# Mutating an antibody against an Hpt domain-containing protein

The target is an Hpt domain-containing protein from Alphaproteobacteria: MNSIRDTFFEECEELLESLVEGLSAMETNAEDMDVVNAVFRAVHSIKGGAGAFGLDRLVNFAHTFETVMDKVRSHELAVDEKLMKLFHRSGDQLSDLVEAERDGRDVNDEVALML

The starting antibody Fv, numbered sequentially along each chain: VH: DVQLQESGPSLVKPSQTLSLTCSVTGDSIALGSWSWIRKFPGNRLEYMGYVGFDGYAYYNPSLKSRISITRDTSKNQYYLDLNSVTTEDTATYYCANLLGYYWGQGTLVTVSA VL: DIVLTQSPATLSVTPGNSVSLSCRASQSISNKLHWYQQKSHESPRLLIKAASTLLSGIPSRFSGSGSGTDFTLSINSVETEDFGMYFCQQSRSNPRTFGGGTKLEIK

In silico complex, binder last:
């Protein structure tokens, strides 16, 4: 229950909850850089921990998501309804990948290709 | 098992920097997030901040720019620096992982002239 | 900052009786409320995570309930080893914050 690996996945679950809340806030507050930065930090933190545990699938997806978020943060990409739907799907995929890595099973990569 | 141990001075003079080390054994600190928490006389606890997986730190605004939390994964240690201390900073300082499962034993730091 | 108000400040109880400790948040924190016990000269010990999840190794006489702003730690049939300080702590917003504590003491 309290192994460092279990603790990592528990931290990821908290970061994923923060991500979901941040994405919901972005739907109405996309110009608020504090909101955008909070979403970016959640994804970045999951990537960092996944890298420390050698979870390559999770690292690769989180990196792709982070790169798109960074373009929003730098004003290279405007946030619209289509992008927000993609971000919500990407959040769901990130959650699925975290669970799959915890449980040792396969996941569908279609969302990674959309990004 | 993961074990945490605080080390550093027990007495610091006003205006100096309080510097503490948390040594972690039993697993790598790169695999988690790590906190500093202090307990003042009178049993009030304050969450000072933490350093995350990527080495980025989050600080309690009440400490403003006086606080720094850093880590050295090669030594499996993380650190607290609190600048410009006053007697109000007298407390027992604890290191702990972010989720609260593992705690050090605490170290009393007295700030006195 | 989210303020957590614990009441009562001190609770005197005869072993064998049951008690409830209150923690109220200044704004909704969902279920992100955690309960710690701290005995004299010891480090805090996590008892309950996410309002109601009892940690492994914690006696089943401890339970937690609530969500939003009102949270309760219950101890059924208090034992002598239960006396000490109890703190709630929220993780919904940074900075993470603690309540002021409730001292559980022998009547």
């Amino acid at each position: 229950m309290n192994s460092i690996r279990d603790t990592f996945f528990e931290e990821c679950e908290e970061l994923l909850e923060s991500l979901v809340e941040g994405l919901s806030a972005m739907e109405t507050n996309a110009e608020d850089m504090d909101v955008v930065n909070a979403v970016f930090r959640a994804v970045h933190s999951i990537k960092g921990g996944a890298g420390a545990f050698g979870l390559d699938r999770l690292v690769n997806f989180a990196h792709t998501f982070e790169t798109v978020m960074d373009k929003v943060r730098s004003h290279e990409l405007a946030v619209d309804e289509k992008l927000m739907k993609l971000f919500h799907r990407s959040g769901d995929q990130l959650s699925d990948l975290v669970e799959a890595e915890r449980d040792g099973r396969d996941v569908n990569d279609e969302v990674a290709l959309m990004l | 098992d993961v074990q945490l141990q605080e080390s550093g001075p027990s007495l610091v003079k006003p205006s100096q920097t309080l510097s503490l080390t948390c040594s972690v054994t039993g697993d790598s600190i790169a695999l988690g997030s790590w906190s500093w928490i202090r307990k003042f006389p009178g049993n009030r606890l304050e969450y000072m901040g933490y350093v995350g997986f990527d080495g980025y730190a989050y600080y309690n605004p009440s400490l403003k720019s006086r606080i720094s939390i850093t880590r050295d994964t090669s030594k499996n240690q993380y650190y607290l620096d609190l600048n410009s201390v006053t007697t109000e900073d007298t407390a027992t300082y604890y290191c702990a992982n972010l989720l609260g499962y593992y705690w050090g034993q605490g170290t009393l730091v007295t700030v006195s002239a | 900052d989210i303020v957590l108000t614990q009441s009562p400040a001190t609770l005197s109880v005869t072993p064998g009786n049951s008690v409830s400790l209150s923690c109220r948040a200044s704004q909704s924190i969902s279920n992100k409320l955690h309960w710690y016990q701290q005995k004299s000269h010891e480090s805090p010990r996590l008892l309950i995570k996410a309002a109601s999840t009892l940690l492994s190794g914690i006696p089943s006489r401890f339970s937690g309930s609530g969500s939003g702003t009102d949270f309760t730690l219950s101890i059924n049939s208090v034992e002598t080893e239960d006396f000490g300080m109890y703190f709630c702590q929220q993780s919904r917003s940074n900075p993470r914050t603690f309540g002021g504590g409730t001292k559980l003491e022998i009547k």

Every structure and binding outcome here is computed, not measured.

## The heavy chain's first and third loops

Q: Heavy Asp27, in CDR-H1, rests against target Ile4. Is D27N predicted to favour binding or disfavour it?

A: Favour it, and the variant becomes the incumbent, the best design so far. Asn27 keeps the same contact, so the benefit may come from shedding a negative charge against a glutamate-rich target.

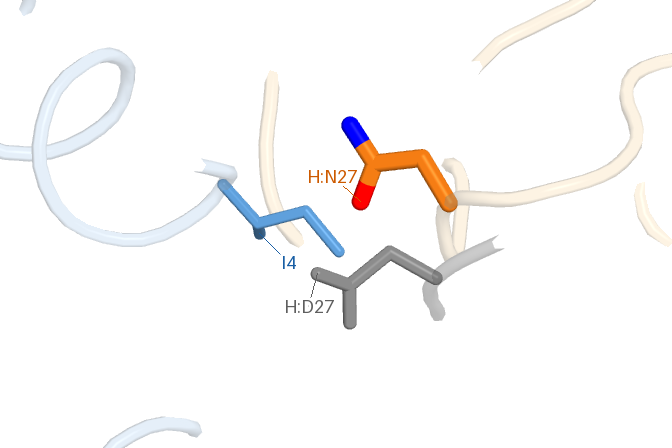
Heavy D27N beside target Ile4, with the old side chain gray, the new one orange and target residues blue. Throughout, dashed lines are the polar contacts of just the one model drawn; some don't hold up in repeat predictions, and the text doesn't count them.

Q: Heavy Leu99, in CDR-H3, lies against target Glu10 and Glu11. Is the L99F variant a stronger predicted binder than the incumbent?

A: No, weaker, so Leu99 stays. The ring also reaches target Thr7 and Glu14, but heavy Ser33 loses its backbone hydrogen bond to Glu11. The extra bulk may disturb its neighbours.

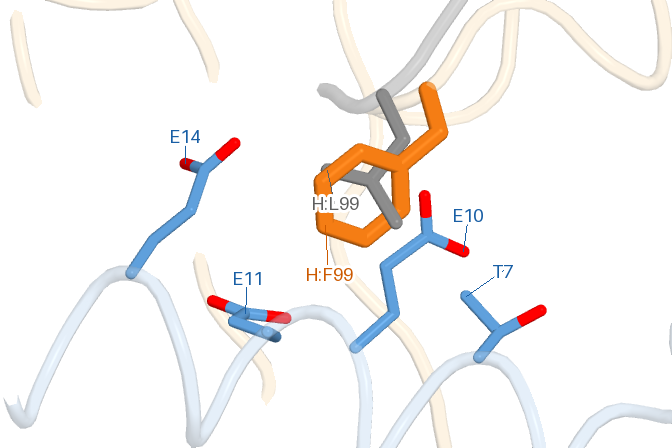
Heavy L99F with target Thr7, Glu10, Glu11 and Glu14.

Q: Heavy Leu31 meets a hydrophobic patch of target Ile4, Ala52 and Phe53. Does the modelled L31A variant hold the target more tightly?

A: Seemingly not; its grip stays similar, and it is set aside. Alanine touches only Phe53, suggesting that leucine's wider reach adds little.

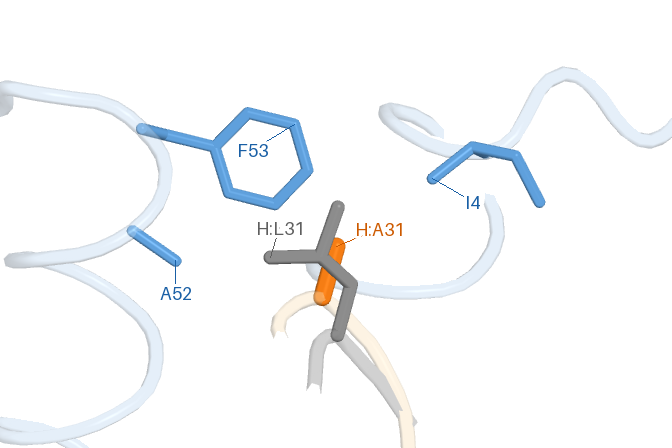
Heavy L31A with target Ile4, Ala52 and Phe53.

Q: Heavy Leu98 only grazes target Glu11. How would L98F change predicted engagement with the target?

A: It weakens engagement and is dropped. Phe98 presses on Glu11, and light Lys49 and Arg92 gain packing on target Glu10 and Glu21. However, heavy Tyr102 loses its hydrogen bond to the backbone of target Asn2. Perhaps the ring shifts the loop's fit.

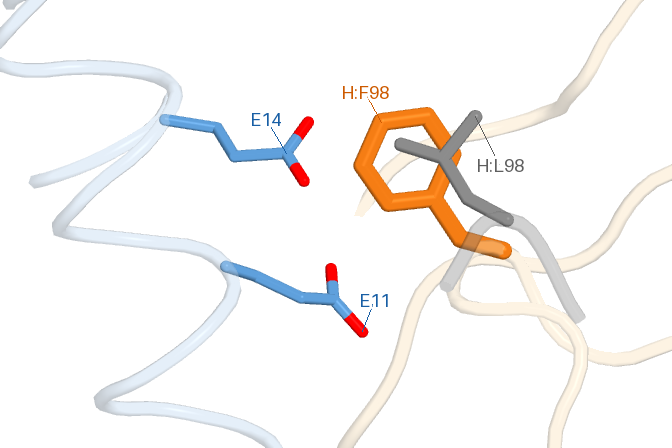
Heavy L98F with target Glu11 and Glu14.

## Around the target's N-terminal end and central face

Q: Light Ser56, in CDR-L2, brushes target Met1. Is S56N expected to favour binding or disfavour it?

A: Neither, it seems, and serine stays. Asparagine is equally peripheral. Heavy Tyr102 gains contact with Met1, while light Lys49 loses its salt bridge to target Glu10.

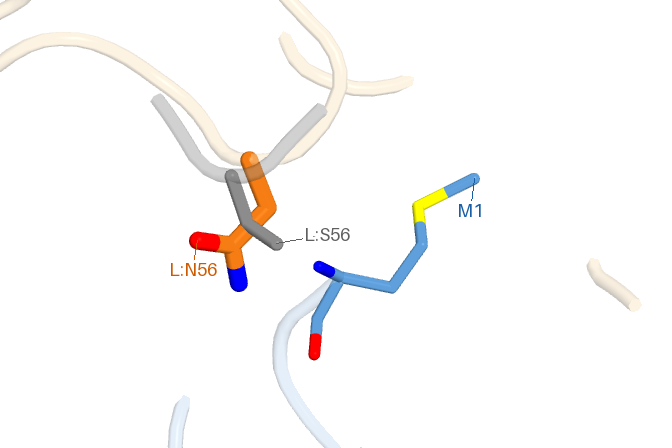
Light S56N beside target Met1.

Q: Heavy Ser33 hydrogen-bonds to target Glu11 through both backbone and side chain. Is the S33K variant a stronger predicted binder?

A: No, far weaker, and it is discarded. No reliable bound arrangement emerges. Lysine complements glutamate in charge, but is probably too long for a spot where a short hydroxyl already reaches its partner.

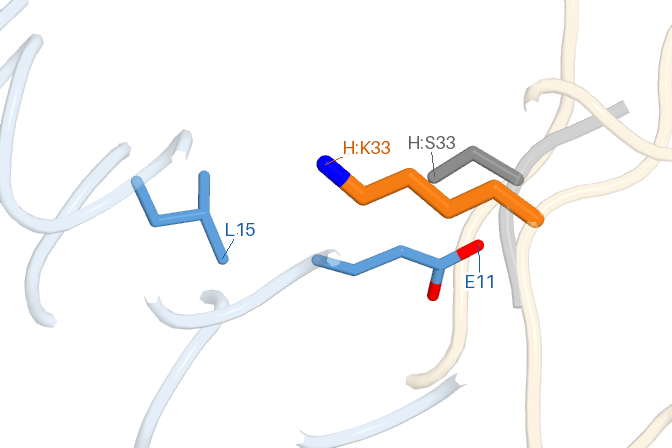
Heavy S33K with target Glu11 and Leu15.

Q: Heavy Tyr56, in CDR-H2, leans on target Arg41. Does the modelled Y56W variant hold on more tightly?

A: Seemingly not; its grip is comparable, and the incumbent stands. Tryptophan spreads across target Phe40, Arg41 and His44 and adds a backbone hydrogen bond with Arg41. The contacts do not explain why this brings no gain.

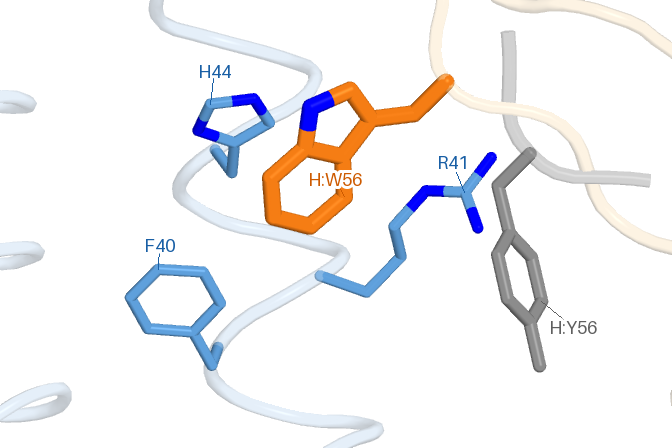
Heavy Y56W with target Phe40, Arg41 and His44.

Q: Heavy Gly32 makes glancing contact with target Glu11. How would G32R change predicted engagement?

A: It weakens engagement greatly and is rejected. The complex cannot be placed with confidence. Arginine may find no room, or the loop may need a backbone shape that glycine adopts easily.

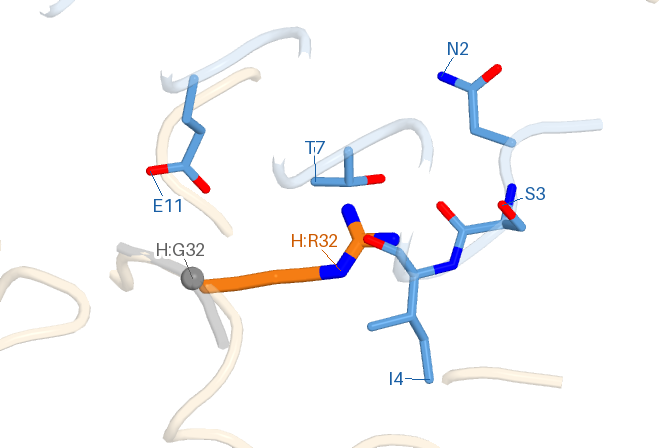
Heavy G32R laid onto the earlier design's pose, with target Asn2, Ser3, Ile4, Thr7 and Glu11.

Q: Back at heavy Tyr56, against target Arg41, is Y56F predicted to favour binding or disfavour it?

A: Neither, apparently, so tyrosine remains. Phenylalanine settles on target His44 instead, and the hydroxyl looks dispensable.

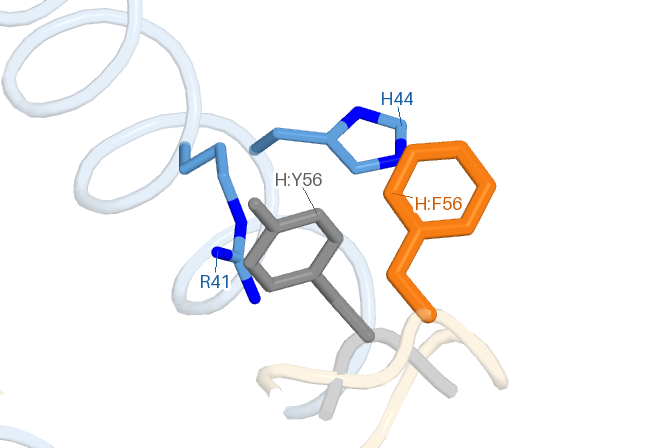
Heavy Y56F with target Arg41 and His44.

Q: Heavy Asp54 sits against target His44. Is the D54E variant a stronger predicted binder than the incumbent?

A: No, equivalent, and it is not kept. The longer acid moves to target Gly48, heavy Tyr56 takes up His44, and heavy Tyr102 loses its bond to target Asn2. These changes may roughly cancel.

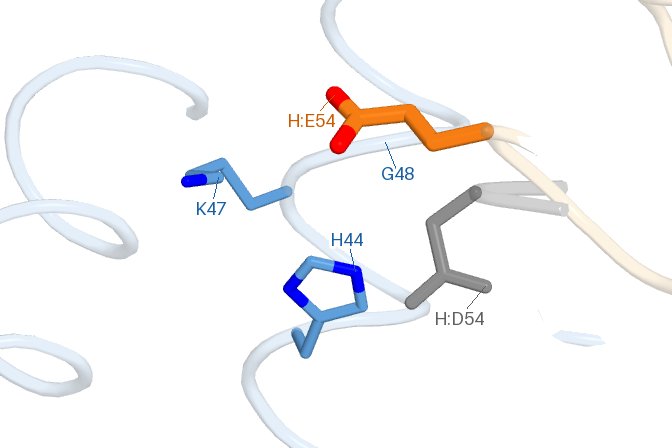
Heavy D54E with target His44, Lys47 and Gly48, the old binder laid onto the new pose.

## The CDR-H3 tyrosines and the light chain's edge

Q: Heavy Tyr102 hydrogen-bonds to the backbone of target Asn2. Does the modelled Y102P variant hold on more tightly?

A: Seemingly not; its grip loosens drastically, and it is dropped. No trustworthy pose is found. D54E lost that bond without penalty, so removing the ring or imposing proline's rigid backbone is the likelier trouble.

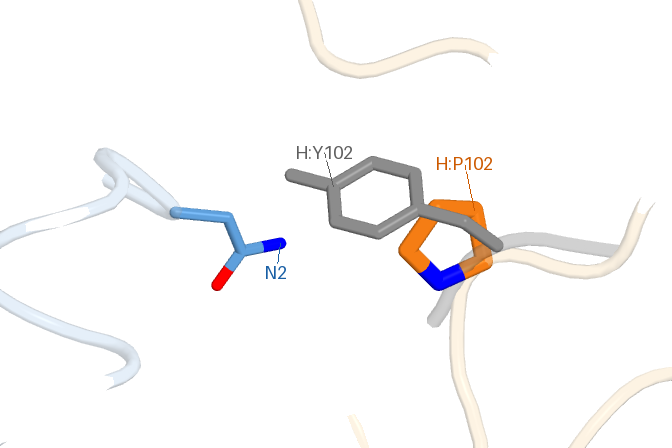
Heavy Y102P beside target Asn2.

Q: Heavy Tyr101 both touches and hydrogen-bonds to target Asn2 and Glu10. How would Y101N change predicted engagement?

A: It weakens engagement sharply, so tyrosine stays. Asn101 makes no consistent target contact, and heavy Tyr102 also loses its bond to Asn2. Asparagine can form hydrogen bonds, but presumably lacks the necessary reach and flat surface.

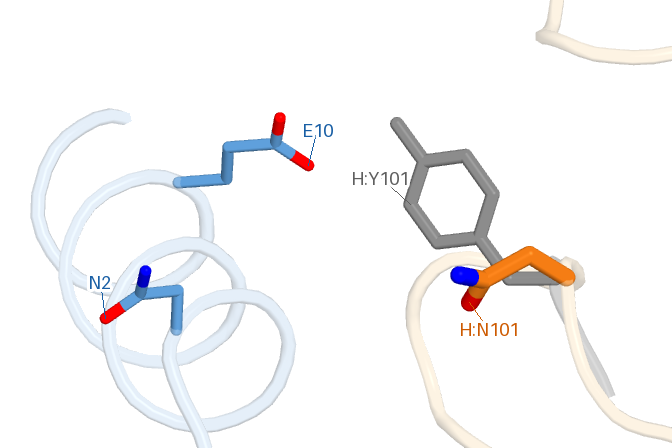
Heavy Y101N with target Asn2 and Glu10.

Q: Light Arg92, in CDR-L3, forms a salt bridge with target Glu21. Is R92K expected to favour binding or disfavour it?

A: Neither, it seems, and arginine remains. Lysine makes the same bridge, so either long, positive side chain appears to serve.

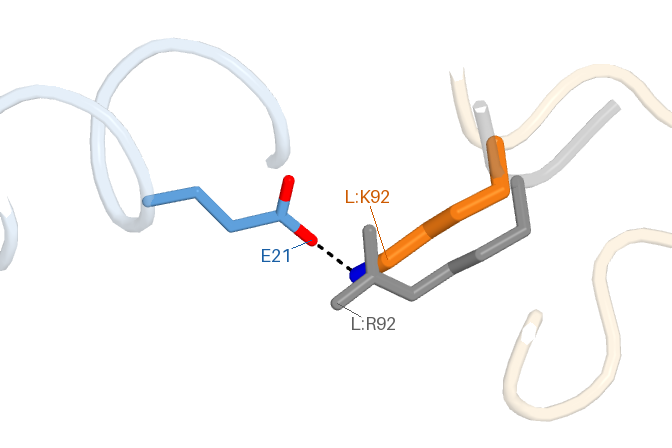
Light R92K beside target Glu21.

## CDR-H2 and the neighbouring heavy loops

Q: Heavy Tyr56 still rests on target Arg41. Is the Y56K variant a stronger predicted binder?

A: No, weaker, and it is set aside. Lysine lies against target His44, while light Arg92 gains packing on target Glu21. With three aromatics performing alike here, the loss may reflect the missing ring or a positive charge near Arg41.

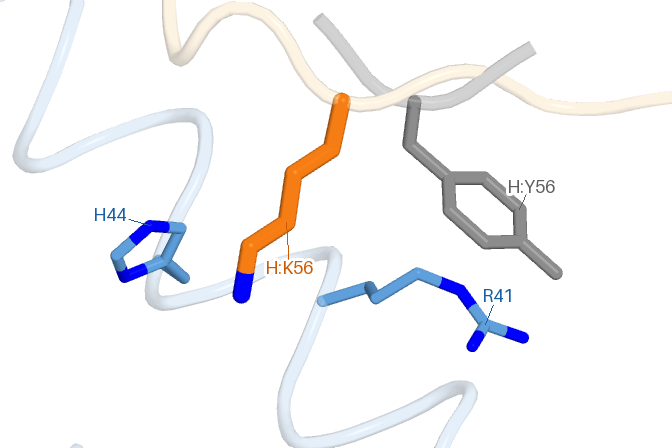
Heavy Y56K with target Arg41 and His44.

Q: Heavy Phe53 nestles against target Phe8, Glu11 and Gly49. Does the modelled F53L variant hold on more tightly?

A: Seemingly yes, and it becomes the incumbent, carrying D27N along. Leu53 touches target Phe8 and Ser45. Heavy Asp54 gains packing and a hydrogen bond with Ser45, although heavy Tyr56 leaves target Arg41. A smaller hydrophobic side chain may let the loop seat better.

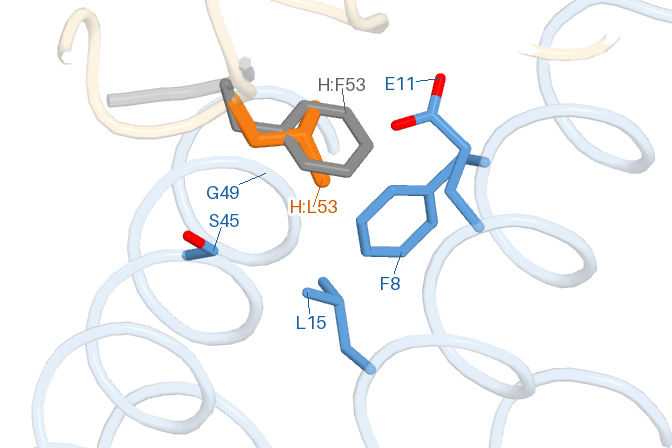
Heavy F53L with target Phe8, Glu11, Leu15, Ser45 and Gly49.

Q: In this incumbent, heavy Leu99 touches target Thr7, Glu10 and Glu11. How would L99F change predicted engagement now?

A: It leaves engagement about unchanged and is not adopted. The ring again reaches target Glu14. Heavy Ser33 again loses its backbone bond to Glu11, and heavy Asp54 its bond to target Ser45. Meanwhile heavy Leu53 and Leu98 gain packing on Glu11, and heavy Tyr56 on target Arg41, perhaps compensating this time. A mutation's effect can depend on its background.

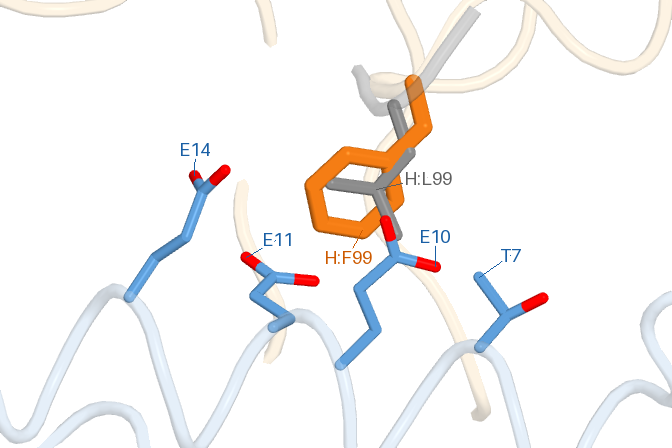
Heavy L99F with target Thr7, Glu10, Glu11 and Glu14.

Q: Heavy Ala30 just skims target Ala52. Is A30M predicted to favour binding or disfavour it?

A: Neither, it seems, so alanine stays. Methionine makes fuller contact with Ala52, but heavy Asp54 loses its hydrogen bond to target Ser45, possibly offsetting that.

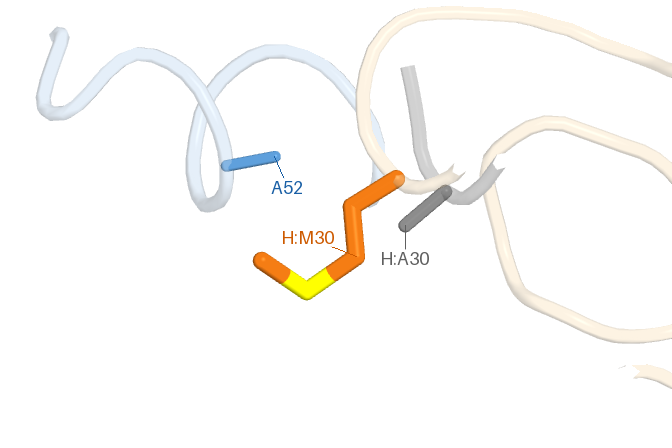
Heavy A30M beside target Ala52.

Q: Heavy Leu31 still covers target Ile4, Ala52 and Phe53. Is the L31Q variant a stronger predicted binder than the incumbent?

A: Yes, stronger, and it takes over. Gln31 keeps Ala52 and Phe53 but releases Ile4, while heavy Leu53 gains contact with target Glu11. Alanine also released Ile4, without benefit, on an earlier background. Glutamine may suit this spot by packing with its stem while offering water a polar tip, though the contacts do not settle this.

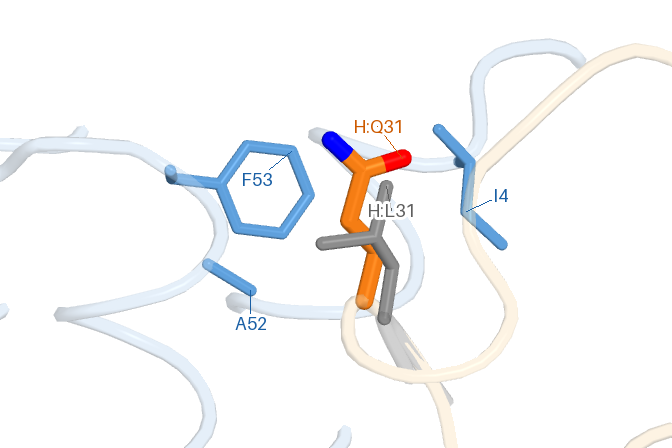
Heavy L31Q with target Ile4, Ala52 and Phe53.

## What the target wants

The best design carries heavy D27N+L31Q+F53L and is predicted to bind far better than the start, with a confidently modelled interface.

Its sequence: VH: DVQLQESGPSLVKPSQTLSLTCSVTGNSIAQGSWSWIRKFPGNRLEYMGYVGLDGYAYYNPSLKSRISITRDTSKNQYYLDLNSVTTEDTATYYCANLLGYYWGQGTLVTVSA VL: DIVLTQSPATLSVTPGNSVSLSCRASQSISNKLHWYQQKSHESPRLLIKAASTLLSGIPSRFSGSGSGTDFTLSINSVETEDFGMYFCQQSRSNPRTFGGGTKLEIK

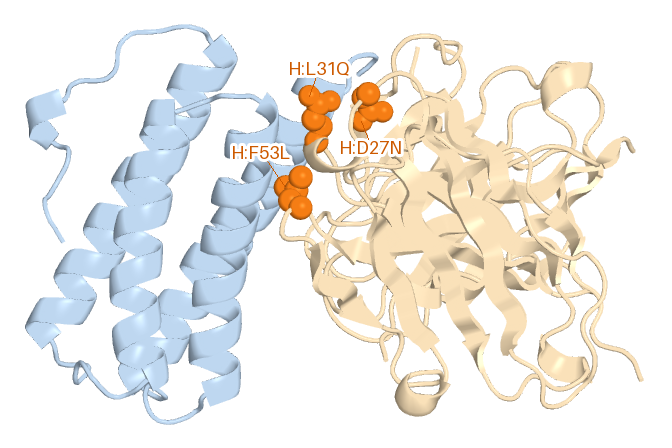
The whole final complex, with the target pale blue, the binder pale orange and the side chains that differ from the start as orange spheres.

The predictions favour a close fit around target Glu10 and Glu11: glycine at heavy 32, a short hydrogen-bonding serine at 33, leucines at 98 and 99, and tyrosine at 101, with heavy Tyr102 alongside near target Asn2.

They also favour neutral amides at heavy 27, by target Ile4, and heavy 31, by target Ala52 and Phe53. Heavy 53 does better with leucine than phenylalanine against target Phe8, and heavy 56 accepts any of the three aromatics tried near target Arg41 and His44.

The light chain supplies positive charge: Lys32, Lys49, Arg92 and Arg96 pair with target Glu17, Glu10, Glu21 and Glu14 respectively. Of these, only position 92 is varied, and lysine serves equally well.

The predictions argue against long basic residues at heavy 32 or 33, lysine at heavy 56, phenylalanine at heavy 98, and trading the tyrosines at heavy 101 and 102 for asparagine or proline. Added bulk brings more contacts at several positions, but no step turns that into stronger predicted binding.